The target was a ComF family protein from Corynebacterium: MSAKERGSGEARRIMGAVFAAAVRRLASDGHIMPPEITPVILIPAPTRSSSRRQRGGDPVTIACDFACSQLPSSSVLPLVRIGGRTRDSAELGASQRRRNLSGHIVPQTEFKRGISDKLRQRCAQATVILVDDVATTGATAAETELVAASLGIRIDMVLVLARA

The starting binder was a nanobody, numbered sequentially along its chain: QVQLVESGGGLVQPGGSLRLSCAASGFTFRSHAMNWVRQPPGKGLEWVSGIGPGGDSTTYADSVEGRFTIIRDNDKKMVYLQMTSLKTEDTAVYYCAREKYYIPALGLPIIQVEGQGTQVTVSS

This is the structural model for those sequences.
């Protein structure tokens, strides 16, 4: 494991602590229901790291796991991923496909046919927060909200560490 | 898809009262803290009041505390601002808004104005 990967693991733990504290602060200040009353579901935004798919996790998802370890009745829902390139788009024009695929967000594979009624109901009874480390234009959040809505899931708030 | 429609503004004399209404659609209203913000003539947006999802947690700017009351009705998806003892400095376009983004370093949610607002004019 590289020094960069070890430093990234500690950064993810710290980021998760910041997210947990943020959730508690939002609740204590009256912006959301306390997690003890209304469960929180964290949806990690997809990252651009290609190694995430092959290793079974991404940095924001890992941070969300740490955050939920510090919150009552809370869970992580990895709902979305960045979609594949080129081969699935062979019938479309090349420039149109490149623009569409370079930021294209799709459901995780297990949700491509939709989500169960049980999961949809669980989300309906929770505070659903989209979590990301950096938001530049809000395009990732907006696209993720559209994908979630197509699955019957609303996003109540977007929690980010920084805006670029 | 998200729509917030403000109404109830008008011309009132100083000392008067007015109730603003905000009809919400296109999102799960009961899950969102709601806010009133205002834009006085020639000035930027100014936060006025906020109310948590359950209606139990209310906050007010110092300039309006004791005179304004924020109320929500989750069944009707409505937010109200009951204004009393109105002053000329309360003249503004009033907007209801939801909280969308939270950045912990900033310490407060970022409020997103999505409606056209309702004009309140307090003048003799």
């Amino acid at each position: 494991m590289s020094a960069k990967e070890r430093g990234s693991g500690e950064a993810r733990r710290i980021m998760g602590a910041v997210f947990a504290a943020a959730v508690r602060r939002l609740a204590s200040d009256g912006h959301i229901m306390p997690p003890e009353i209304t469960p929180v579901i964290l949806i990690p935004a997809p990252t651009r790291s290609s190694s995430r798919r092959q290793r079974g996790g991404d940095p924001v998802t890992i941070a969300c796991d740490f955050a939920c370890s510090q919150l009552p009745s809370s869970s992580v829902l990895p709902l979305v991923r960045i979609g594949g390139r080129t081969r699935d788009s062979a019938e479309l024009g090349a420039s149109q496909r490149r623009r569409n695929l370079s930021g294209h967000i799709v459901p995780q594979t297990e949700f491509k046919r939709g989500i169960s009624d049980k999961l949809r109901q669980r989300c309906a009874q929770a505070t659903v927060i989209l979590v990301d480390d950096v938001a530049t234009t809000g395009a990732t959040a907006a696209e993720t909200e559209l994908v979630a809505a197509s699955l019957g899931i609303r996003i109540d708030m977007v929690l980010v560490l920084a805006r670029a | 898809q998200v729509q917030l429609v403000e109404s109830g503004g008008g011309l009132v004399q100083p000392g008067g009262s007015l109730r603003l209404s905000c009809a919400a659609s296109g999102f799960t209203f009961r899950s969102h803290a709601m806010n009133w913000v205002r834009q006085p003539p020639g000035k930027g947006l100014e936060w006025v009041s906020g109310i948590g999802p359950g209606g139990d947690s209310t906050t007010y700017a110092d300039s309006v505390e004791g005179r304004f009351t924020i109320i929500r009705d989750n069944d009707k998806k409505m937010v109200y601002l009951q204004m009393t003892s109105l002053k000329t400095e309360d003249t503004a376009v009033y907007y209801c808004a939801r909280e969308k983004y939270y950045i912990p370093a900033l310490g407060l949610p970022i409020i997103q104005v999505e409606g056209q607002g309702t004009q309140v004019t307090v003048s003799s």

All structures and effects described here were predicted rather than measured, and real binding may differ.

In the first round, the predicted outcome of K100R+Y102V was a large loss of binding relative to the starting design. Binder K100 had formed a salt bridge with target E145, while Y102 had rested against target A22, L26 and L159, and both had made backbone hydrogen bonds to the target strand containing V158. The variant could not be placed reliably, and the effects of its replacements could not be separated.

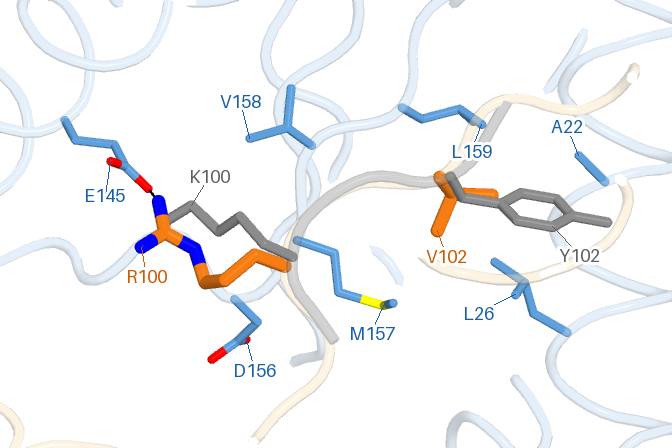
K100R+Y102V is shown near target A22, L26, E145 and L159, with old side chains gray, new ones orange and target residues blue. Only one of the repeated predictions is pictured each time, with dashes for its possible hydrogen bonds; the text follows the consensus of the predictions, so the two can differ.

In the Y102G variant, the binder's modelled hold on the target was far weaker than in the starting design, and no dependable binding arrangement emerged. Glycine removed the ring that had covered target A22, L26 and L159, and its flexibility may also have loosened the backbone pairing with V158 and V160.

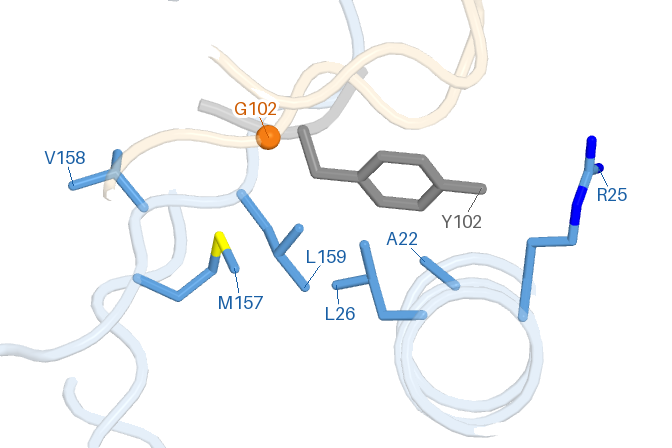
Y102G is shown with target A22, R25, L26 and L159.

There was reason to expect that K100R+Y101M strengthened binding, and this variant became the best design so far. Arginine kept the salt bridge to target E145 and the backbone bond to V158, and added hydrogen bonds to the backbone of I155 and D156. Methionine lay against target V158, as tyrosine had. Arginine's broad, donor-rich guanidinium group plausibly explained the gain, although neither replacement was tested alone.

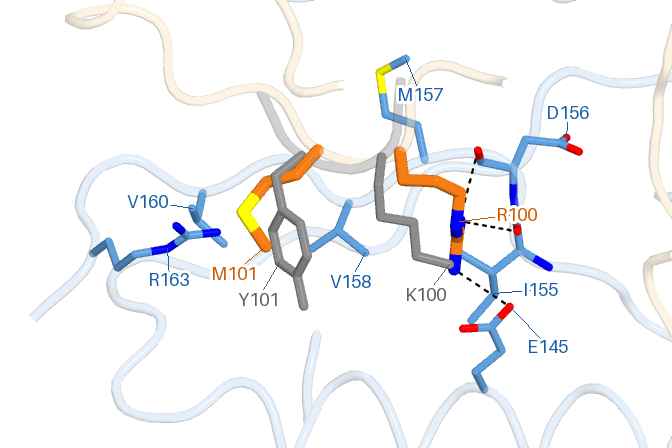
K100R+Y101M is shown with target E145, I155, D156 and V158.

Against the best design so far, the computed outcome of R100L was a large loss. Leucine had no means of reproducing arginine's salt bridge to target E145 or its hydrogen bonds to I155 and D156, which may be why the binder's position became uncertain.

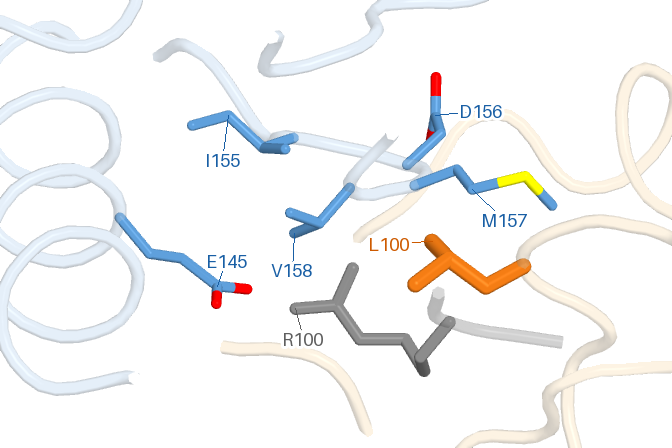
R100L is shown near target E145, I155 and D156, with the variant laid onto the earlier design's pose.

With R100N, the predicted hold on the target was also far weaker. Asparagine preserved the backbone bond to target V158 but lost the interactions with E145, I155 and D156. A short, neutral polar group apparently could not stand in for a long, positive one, and R100 was retained.

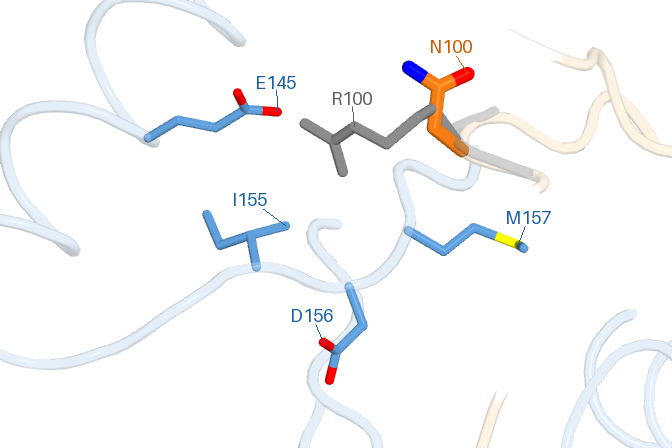
R100N is shown with target E145, I155, D156 and M157.

T28F+Y102L was expected to make binding far weaker than in the best design so far. Binder T28 had hydrogen-bonded to the backbone of target A126, and Y102 had occupied the hydrophobic patch around target L26. The variant gave no trustworthy complex, and either replacement could have been responsible.

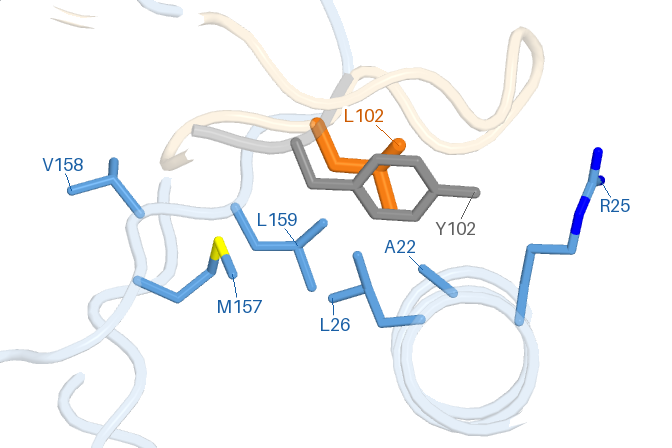
Y102L is shown with target A22, R25, L26 and L159.

The next round, A33G, gave a large predicted loss. The backbone hydrogen bond to target H31 survived, but alanine's packing against that histidine disappeared. Even a methyl group seemed to matter here, whether by filling space or by restraining the binder's backbone.

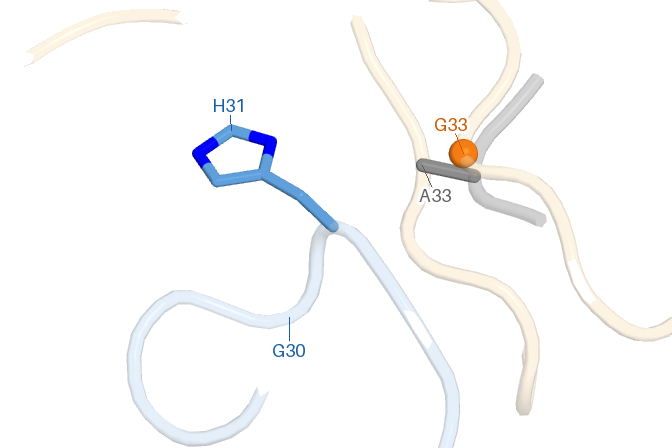
A33G is shown beside target G30 and H31.

In the E99L variant, the modelled hold was weaker than in the best design so far. Leucine still touched target H31 and also reached M157, but gave up glutamate's hydrogen bond to H31. Elsewhere, binder P104 gained contact with target V18, while binder P109 lost contact with target H31. The added nonpolar contact apparently did not make up for these losses.

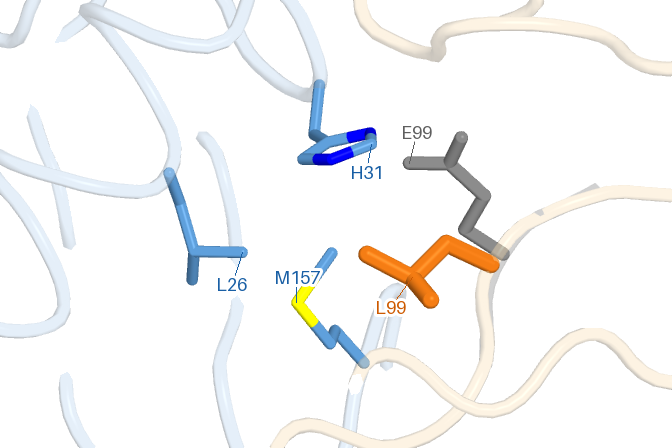
E99L is shown with target L26, H31 and M157.

There was reason to expect that G26E+M101W left binding about the same, and it was not carried forward. Binder position 26 only grazed target R154 with either residue. Tryptophan extended beyond methionine's contact with target V158 to A135, G138, A141 and V160, yet this wider footprint brought no evident benefit in this combination.

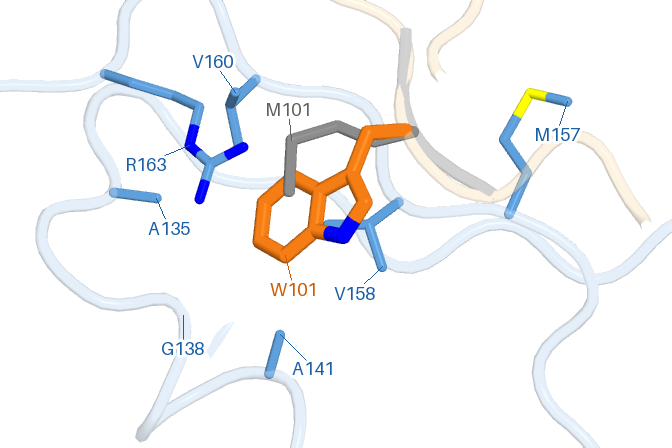
M101W is shown with target A135, G138, A141, V158 and V160.

For E99N, the computed outcome was a loss relative to the best design so far. Asparagine still hydrogen-bonded to target H31 but no longer lay closely against it. The hydrogen bond alone thus seemed insufficient, suggesting a role for glutamate's length or charge.

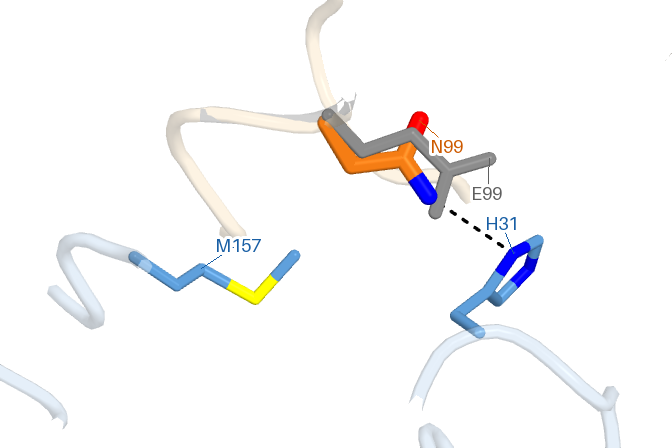
E99N is shown beside target H31 and M157.

In the G52S variant, the predicted hold was stronger, making it the best design so far. Serine, like glycine, made only glancing contact with target G30. The new interactions arose elsewhere: binder S31 met target T38 and hydrogen-bonded to it, and binder H32 settled against target T127. Serine may therefore have acted indirectly, by adjusting how the neighbouring loop sat.

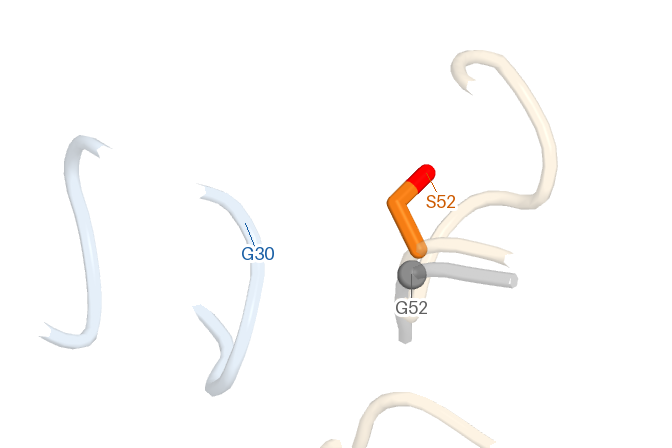
G52S is shown beside target G30.

F27W was expected to weaken binding relative to the design carrying G52S. Phenylalanine had only brushed target R154 and D156, and tryptophan brushed R154 alone. Binder H32 gained a hydrogen bond to target D156, but the contacts of S31 and H32 with target T38 and T127 were lost, suggesting that the larger ring had shifted the loop.

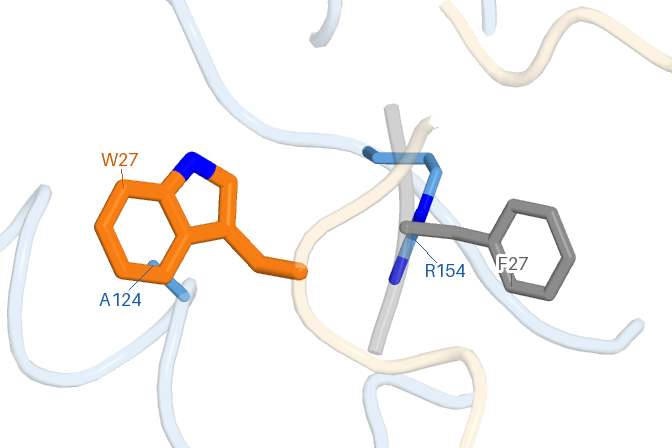
F27W is shown near target A124 and R154, with the old binder laid onto the new pose.

The modelled outcome of I103L was a loss against the best design so far. Leucine kept isoleucine's contacts with target V160 and R163 and added A162, but binder S31 and H32 no longer fitted closely against target T38 and T127. The different branching may have altered the seating of the whole binder.

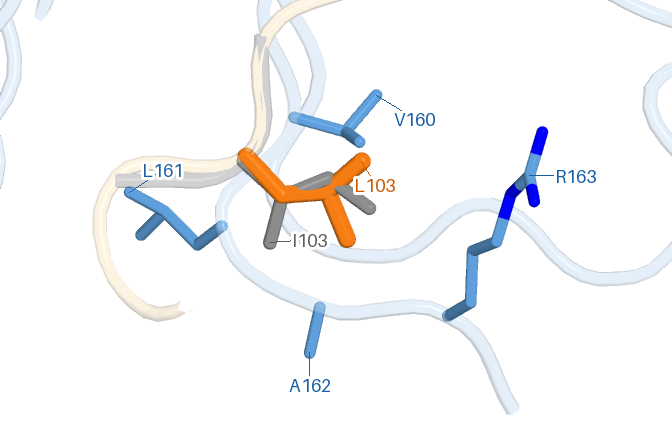
I103L is shown with target V160, L161, A162 and R163.

With E99H, the binder's predicted hold was far weaker. Histidine retained both the hydrogen bond and the packing with target H31. Binder P109 gained contact with target L26, while H32 and I103 parted from target T127 and V160, respectively. These shifts did not clearly explain so large a loss, although histidine, like leucine and asparagine, lacked glutamate's negative charge.

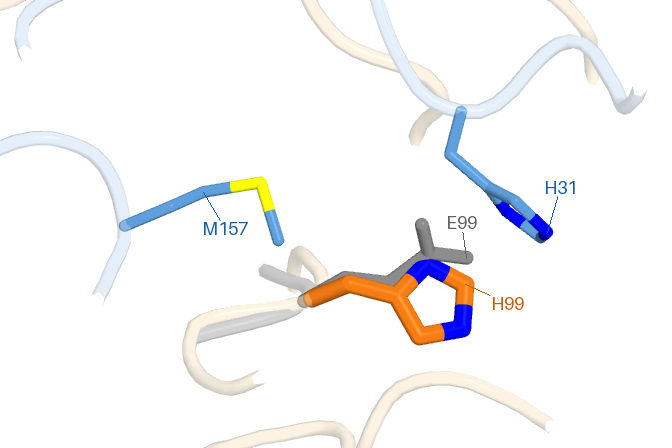
E99H is shown beside target H31 and M157.

A33G, now tried in the design carrying G52S, was again expected to make binding far weaker. Alanine had supplied packing and a backbone hydrogen bond to target H31, and this time the glycine variant could not be positioned with any certainty. A33 was kept.

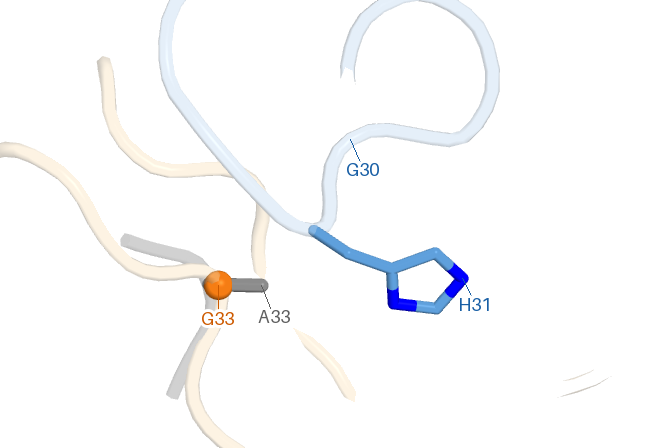
A33G is shown with target G30 and H31.

For S31H, the predicted outcome was a gain over the best design so far, and the replacement was kept. Serine had hydrogen-bonded to target T38 and, backbone to backbone, to M33. Histidine exchanged these for bonds to target D156 and the backbone of A126, while nestling against T38, A126 and D156. Binder R30 and H32 gained hydrogen bonds to the target's A124 backbone and D156, respectively, and binder P53 gained contact with target H31. Binder T28 lost its bonds to target A124 and R154, and H32 its contact with target T127. A larger polar ring bridging these target loops probably outweighed what was lost.

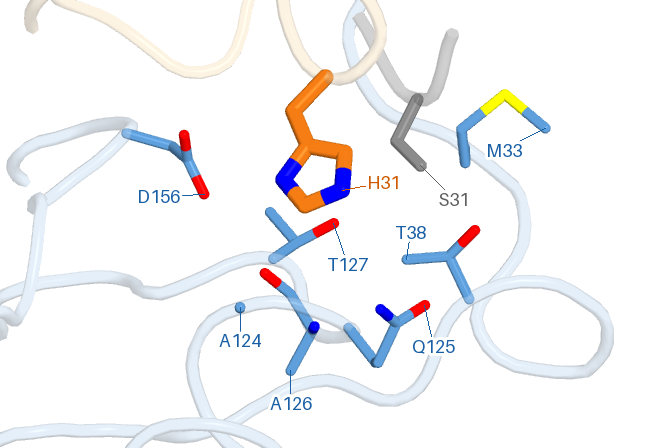
S31H is shown with target M33, T38, A126 and D156.

The best design overall carried S31H+G52S+K100R+Y101M and was predicted to bind far better than the start, with a confidently modelled interface: QVQLVESGGGLVQPGGSLRLSCAASGFTFRHHAMNWVRQPPGKGLEWVSGISPGGDSTTYADSVEGRFTIIRDNDKKMVYLQMTSLKTEDTAVYYCARERMYIPALGLPIIQVEGQGTQVTVSS

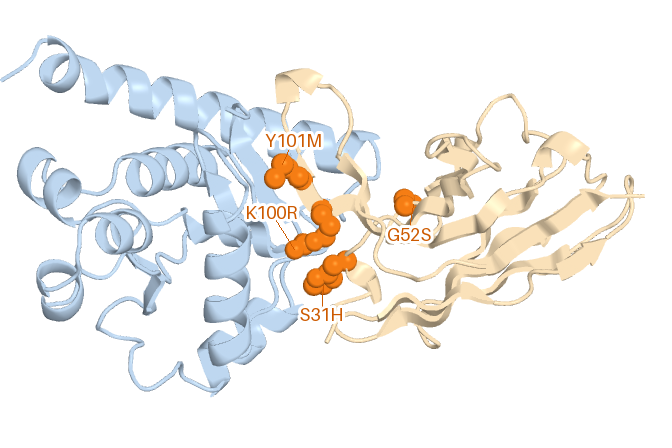
The whole final complex is shown with the target pale blue, the binder pale orange and side chains that differ from the start as orange spheres.

Taken together, the predictions favored a binder that paired its backbone at positions 100 and 102 with the target strand at V158 and V160. Position 100 was best served by arginine, long and positive enough to engage target E145 and the nearby backbone. Tyrosine at 102 covered target A22, L26 and L159, and isoleucine was preferred to leucine at 103. Position 101, beside target V158, appeared to accept different large hydrophobic side chains, although it was never varied alone.

Around target H31, the predictions favored glutamate at binder position 99 and alanine at 33. They also favored histidine at binder position 31, facing target A126 and D156, and serine at 52. They argued against glycine at 33 or 102, shorter neutral residues at 100, removing the carboxylate at 99, and tryptophan at 27. Touching more target residues did not in itself improve predicted binding.